User: How can a small helical binder cover a mostly greasy protein surface while accommodating the polar groups scattered across it? My target is a bacterial HxlR family transcriptional regulator.

Target sequence: MYERKIPINPDCGIEITMNVIGGKWKPWLINRIREGNHRPMDLQRAIPIATKRVLTQQLNELENMGVVYKIVYPVIPAKVEYFLTNLGESLLPIIDLMDEWGNNHRNLFE

Starting 68-residue minibinder: DNDDSDDGDDENKREIMRLTILLLRLLAAWAKSRAEQAEKDGDPKRAEFYREFGEFLEENADKMEAEQ

Structure prediction before any mutation:
């Protein structure tokens, strides 16, 4: 099977980006996956204040949007790993810029 | 399932950079449109917010493109 390039449809790209930026844990999940945290257990350890249920929900949404993909290994006990697509990789610099801009405009009195 | 092609990593990095620049420019256009809508709604503070945000995104897309 041949992996397709990520579509560059403007409506789809904007929608995906805004959903990732607006997600409670999605920017954190994307960053942790790039850092080598591929298993749900690893991701929960890297974001301990989030519940497993919420992180699983966020990961499912990222997969549905084409930002991550998962590999389910046919072993016992079951093993699942998450990886970034090229679209997912492209969102990291954008997340960083959003954080930079927001911090520069929020902390006038703090 | 990593090593089918060694030469693909640099091409992937260039494709990721192109995608990032594209997304930044799309977000900037979106922000400009939001600024225009905010002016129509009579909300000049929101309009200024989106205009400045759009300019920030465009400047960073320009920087990344210049580094290619």

Expert: It must fit nonpolar side chains together without burying polar groups unpartnered. All structures and outcomes here are computed predictions rather than measurements. Each step changes the incumbent, the best design so far.

User: What does F53V do? Binder Phe53, on helix 2, rests against target Met98 and Trp101.

Expert: Predicted binding is far weaker, and no reliable pose emerges. Valine is probably too short to fill the ring's space.

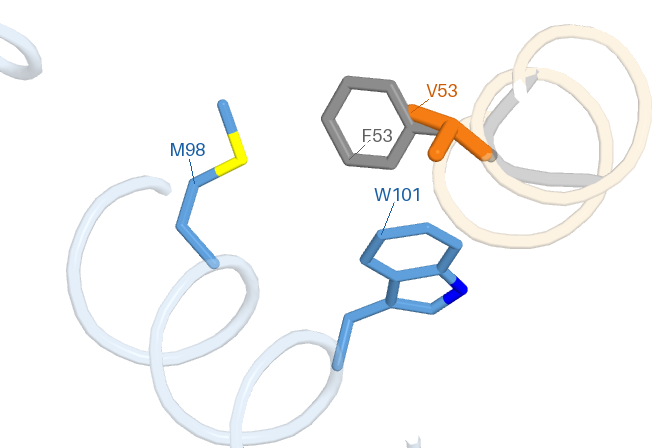
F53V overlaid on the earlier pose, with the old side chain gray, the new one orange, and target Met98 and Trp101 blue. Throughout, dashed lines are the polar contacts of just the one model drawn; the text follows the consensus of the predictions, so the two can differ.

User: And L19V, on helix 1, where leucine touches target Asn86?

Expert: It is predicted to be very harmful, leaving the binder's placement uncertain. That contact alone does not explain so large an effect.

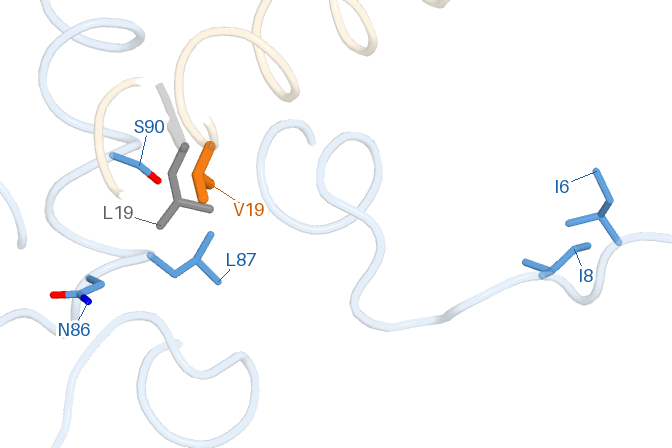
L19V near target Ile8, Asn86 and Ser90.

User: What about L26M with F56T? Binder Leu26 meets target Pro10 and Ile14, while binder Phe56 covers target Leu97 and Trp101.

Expert: The pair is far inferior by the score and cannot be placed reliably. Losing the aromatic cover may matter, but neither change is isolated.

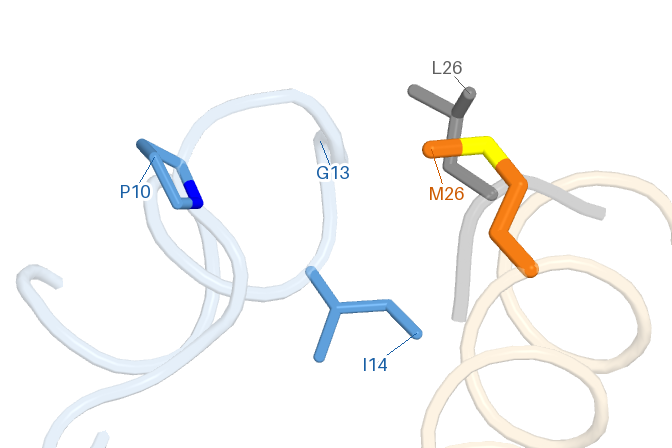
L26M beside target Pro10, Gly13 and Ile14.

User: Suppose that same phenylalanine takes F56P, alongside L23F. Binder Leu23 lies against target Gly13 and Ile94.

Expert: This is expected to be a much weaker binder, with no dependable pose. Proline may disrupt helix 2, or the new ring may crowd the target.

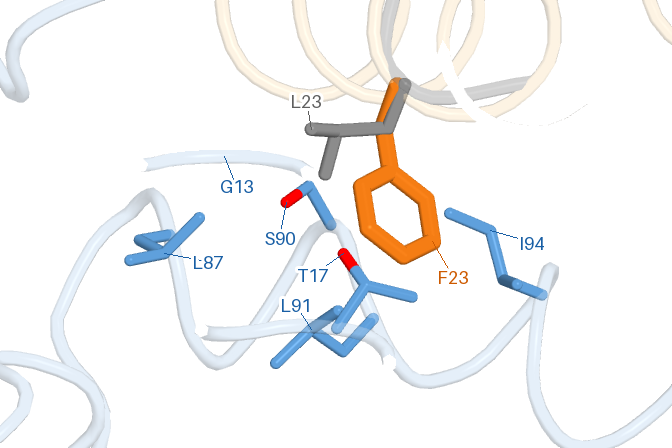
L23F overlaid on the earlier pose, near target Gly13, Thr17 and Ile94.

User: How does F49Y fare? Binder Phe49, on helix 2, leans on target Trp101.

Expert: Predicted binding is stronger, and this becomes the incumbent. Tyrosine keeps the packing and adds a hydrogen bond to Trp101. The likely benefit is a hydroxyl that finds a partner while the ring still covers nonpolar surface.

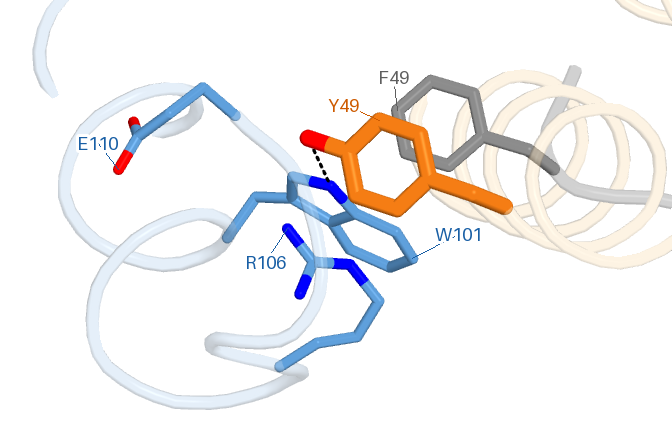
F49Y with target Trp101, Arg106 and Glu110.

User: What of E15H with F53W? Binder Glu15, on helix 1, grazes target Asn86, and binder Phe53 still contacts target Met98 and Trp101.

Expert: Together they are predicted to be very harmful, and the complex becomes uncertain. Given the valine result, position 53 may need phenylalanine's size, though histidine could contribute.

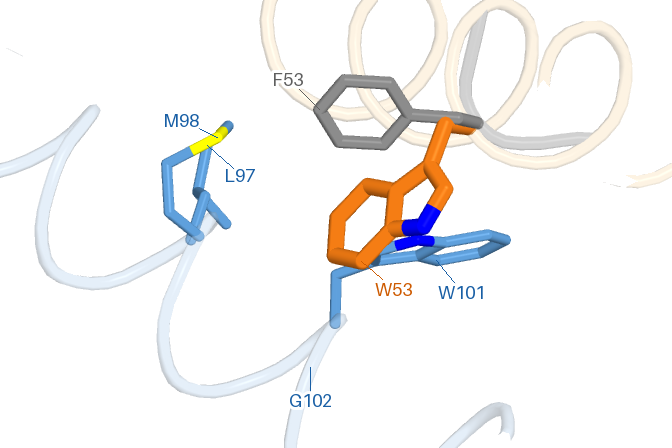
F53W overlaid on the earlier pose, near target Leu97, Met98 and Trp101.

User: And D6G? Binder Asp6, early in helix 1, has no lasting target contact.

Expert: It is predicted to be harmless, with about the same standing, so the incumbent stays. Glycine makes no lasting contact either, which probably explains the indifference.

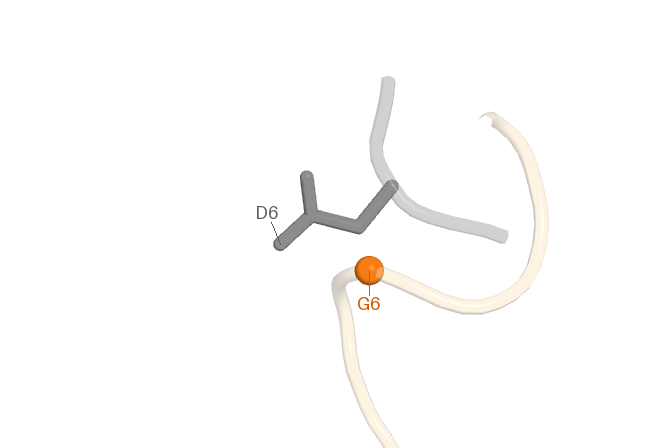
D6G, with no target residue close enough to draw.

User: What happens with L19H and E52F? Binder Leu19 now touches target Asn86 and Ser90, and binder Glu52, on helix 2, meets target Trp101.

Expert: Predicted binding is much weaker, without a trustworthy pose. Either new ring might fit poorly, but this step cannot say which.

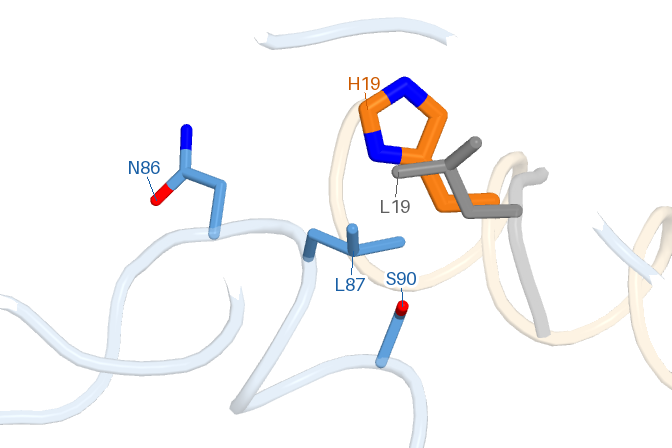
L19H beside target Asn86, Leu87 and Ser90.

User: How about I16M? Binder Ile16, on helix 1, sits against target Asn86, Glu89 and Ser90.

Expert: By the score it is far inferior, and its placement is unresolved. Methionine is longer and more flexible, but the contacts offer no clear cause.

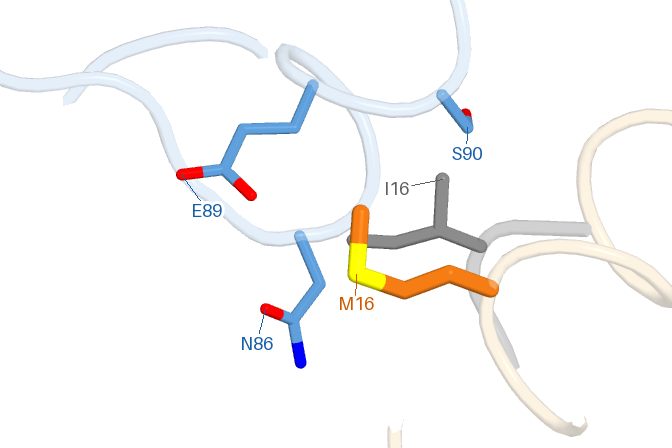
I16M near target Asn86, Glu89 and Ser90.

User: What if I16R and L19T come together, replacing the isoleucine and leucine on that same polar patch?

Expert: The pair is predicted to be helpful and joins Tyr49 in the incumbent. Binder Arg16 contacts target Asn86 and Glu89, hydrogen bonds to Asn86, and makes a backbone hydrogen bond to Ser90. Binder Thr19 rests on target Ser90, while binder Asn12 loses its hydrogen bond to target Asn86. Added polarity plausibly suits this patch, since threonine is accepted where similarly shaped valine is not, but neither change earns separate credit.

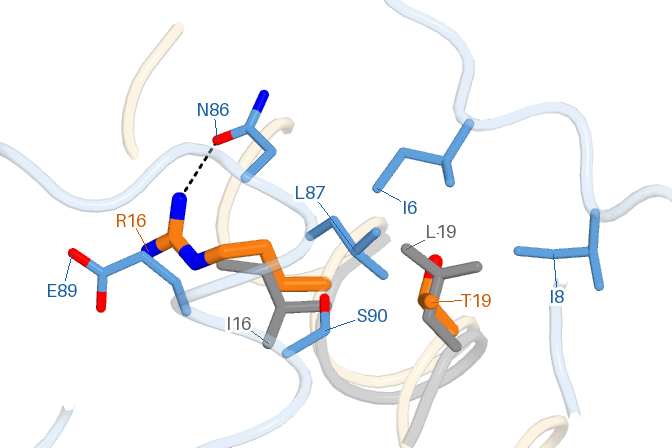
I16R and L19T with target Ile8, Asn86, Glu89 and Ser90.

User: What does N60I do? Binder Asn60, on helix 2, touches target Leu97.

Expert: The variant is expected to be a far weaker binder and has no reliable pose. Isoleucine beside leucine sounds compatible, so the contact leaves this unexplained.

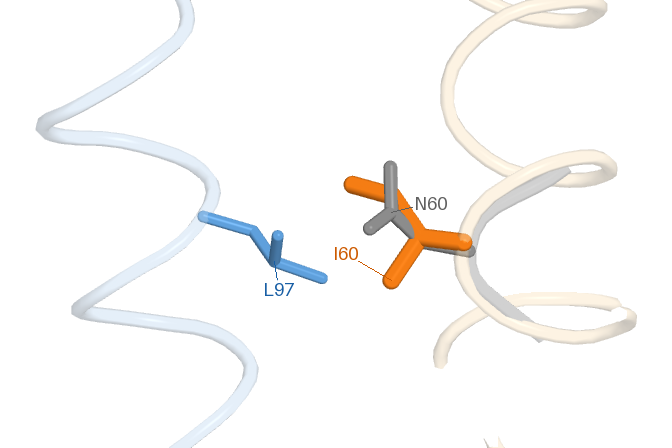
N60I overlaid on the earlier pose, beside target Leu97.

User: And M64A? Binder Met64, further along helix 2, only brushes target Pro93.

Expert: Predicted binding is about the same, and the incumbent keeps methionine. Alanine has no persistent contact, suggesting that the glancing touch contributes little.

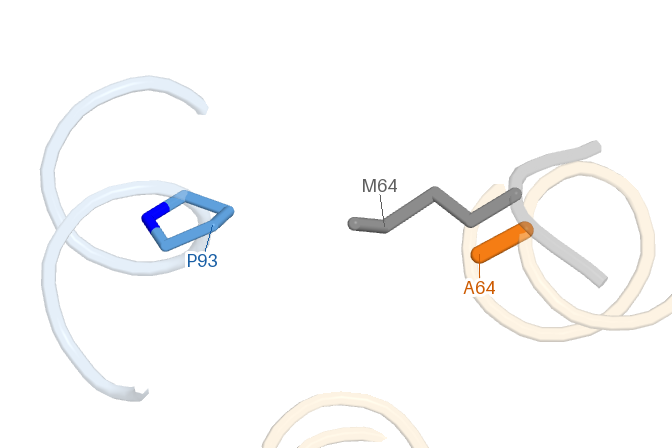
M64A near target Pro93.

User: Consider L23M with F56V. Binder Leu23 meets target Gly13 and Ile94, and binder Phe56 now spans target Leu97, Glu100 and Trp101.

Expert: This step is far inferior by the score, with the binding arrangement in doubt. Both replacements are nonpolar, so shape probably matters at one or both positions.

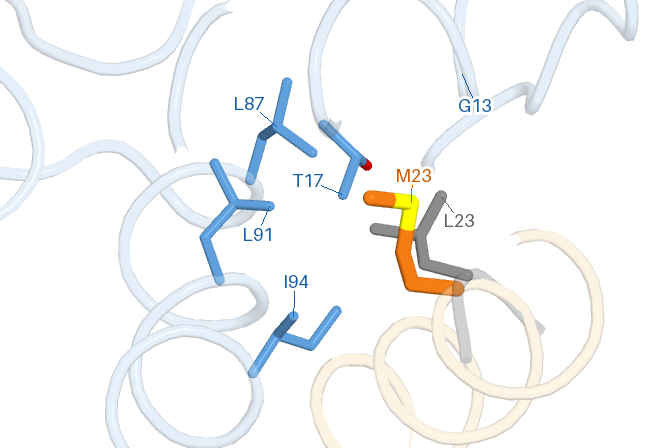
L23M overlaid on the earlier pose, near target Gly13, Thr17 and Ile94.

User: What about F56Y at that same ring, plus R16E, replacing the arginine bonded to target Asn86 and Ser90?

Expert: Predicted binding is far weaker, and no convincing pose appears. The new glutamate may be repelled by target Glu89, or the tyrosine hydroxyl may lack a partner.

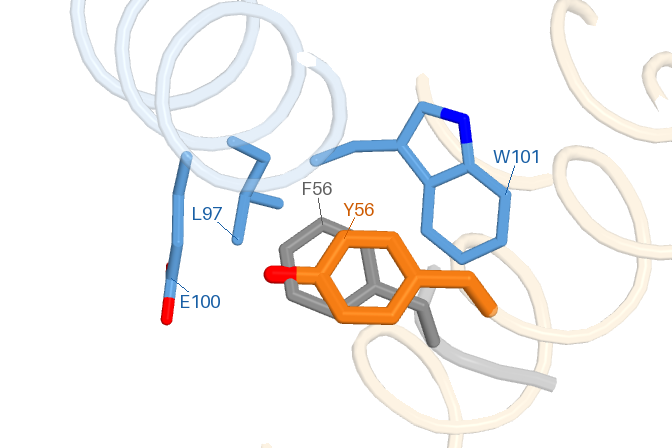
F56Y with target Leu97, Glu100 and Trp101.

User: How do L26R and L57V fare? Binder Leu26 rests on target Ile14, and binder Leu57 skims target Met98.

Expert: They are predicted to be very harmful, leaving no settled placement. Putting a charge against nonpolar Ile14 is a plausible cost, although valine could also disturb helix 2.

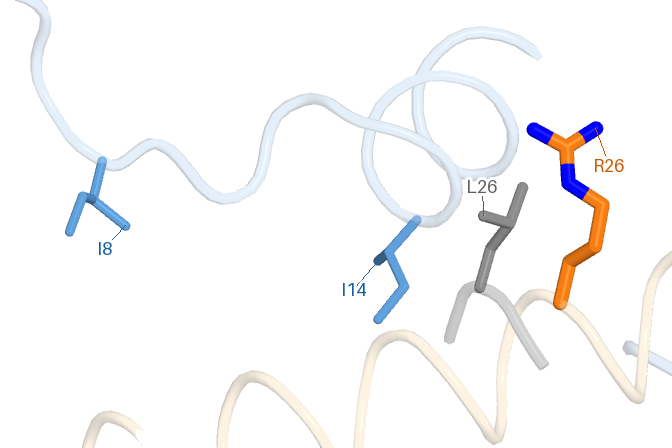
L26R beside target Ile8 and Ile14.

User: And R16I with M64Y? Binder Arg16 engages target Asn86, Glu89 and Ser90, while binder Met64 hardly reaches target Pro93.

Expert: This design is superior by the score and becomes the incumbent. Binder Ile16 lies against target Asn86, Glu89 and Ser90, keeping the backbone hydrogen bond to Ser90, and binder Asn12 regains its bond to target Asn86. Binder Tyr64 settles against target Pro93. Aromatic rings often pair well with proline, so that may help, but the restored isoleucine could too.

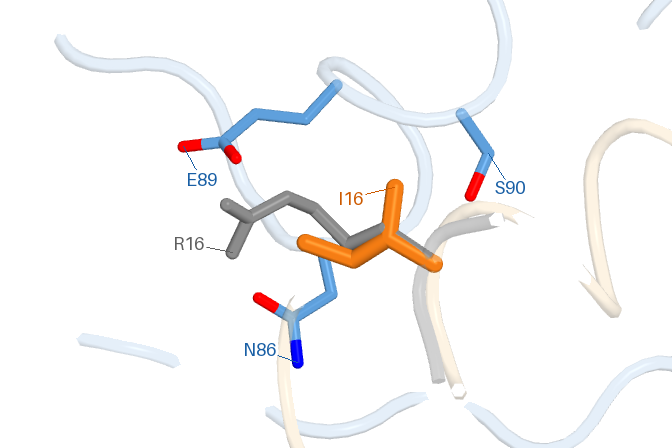
R16I with target Asn86, Glu89 and Ser90.

User: What comes of E52L with N60Y? Binder Glu52 now just grazes target Trp101 and His105, and binder Asn60 still meets target Leu97.

Expert: Expect a much weaker binder, lacking a dependable pose. As with N60I, position 60 may resist a larger, greasier side chain, though losing the glutamate could also matter.

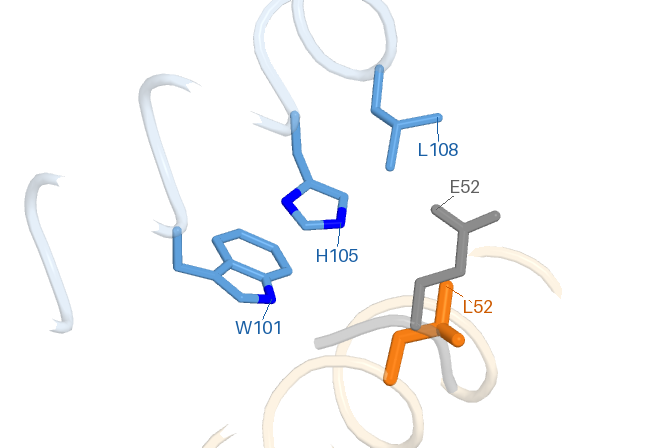
E52L near target Trp101, His105 and Leu108.

User: Which design is best overall?

Expert: The incumbent carrying L19T, F49Y and M64Y is far superior to the start by the score, and its interface is predicted with confidence.

Final sequence: DNDDSDDGDDENKREIMRTTILLLRLLAAWAKSRAEQAEKDGDPKRAEYYREFGEFLEENADKYEAEQ

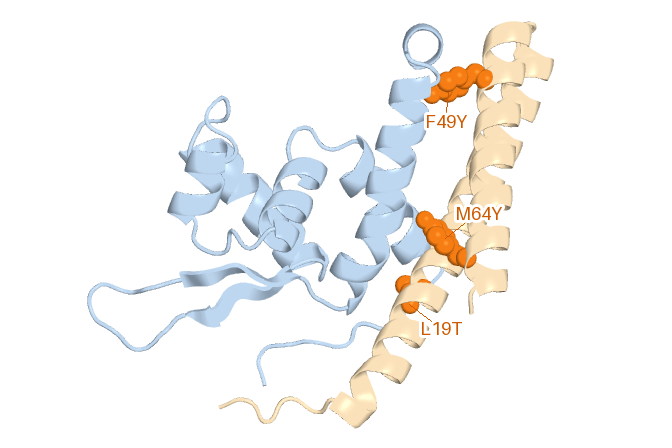
The final complex, with the target pale blue, the binder pale orange, and the side chains changed by L19T, F49Y and M64Y as orange spheres.

User: So what does this target want from a binder?

Expert: The predictions favor a closely fitted nonpolar center. On binder helix 1, Leu23, Leu24, Leu26, Leu27 and Trp30 cover a target surface that includes Ile14, Met18, Ile94 and Leu97. On helix 2, they favor Phe53 and Phe56 around target Trp101, with binder Tyr49 adding a hydrogen bond, the only gain traced to a single change.

At the target's polar patch around Asn86 and Ser90, they favor binder Ile16 and a small polar Thr19, with hydrogen bonds from binder Asn12 and Thr20. Binder Tyr64 against target Pro93 also belongs to the favored combination.

They argue against valine at binder positions 19 or 53, methionine at 16 and isoleucine at 60. Less certainly, because the evidence comes from paired changes, they discourage replacing binder Leu23, Leu26, Glu52 or Phe56, enlarging Phe53, or placing a negative charge beside target Glu89.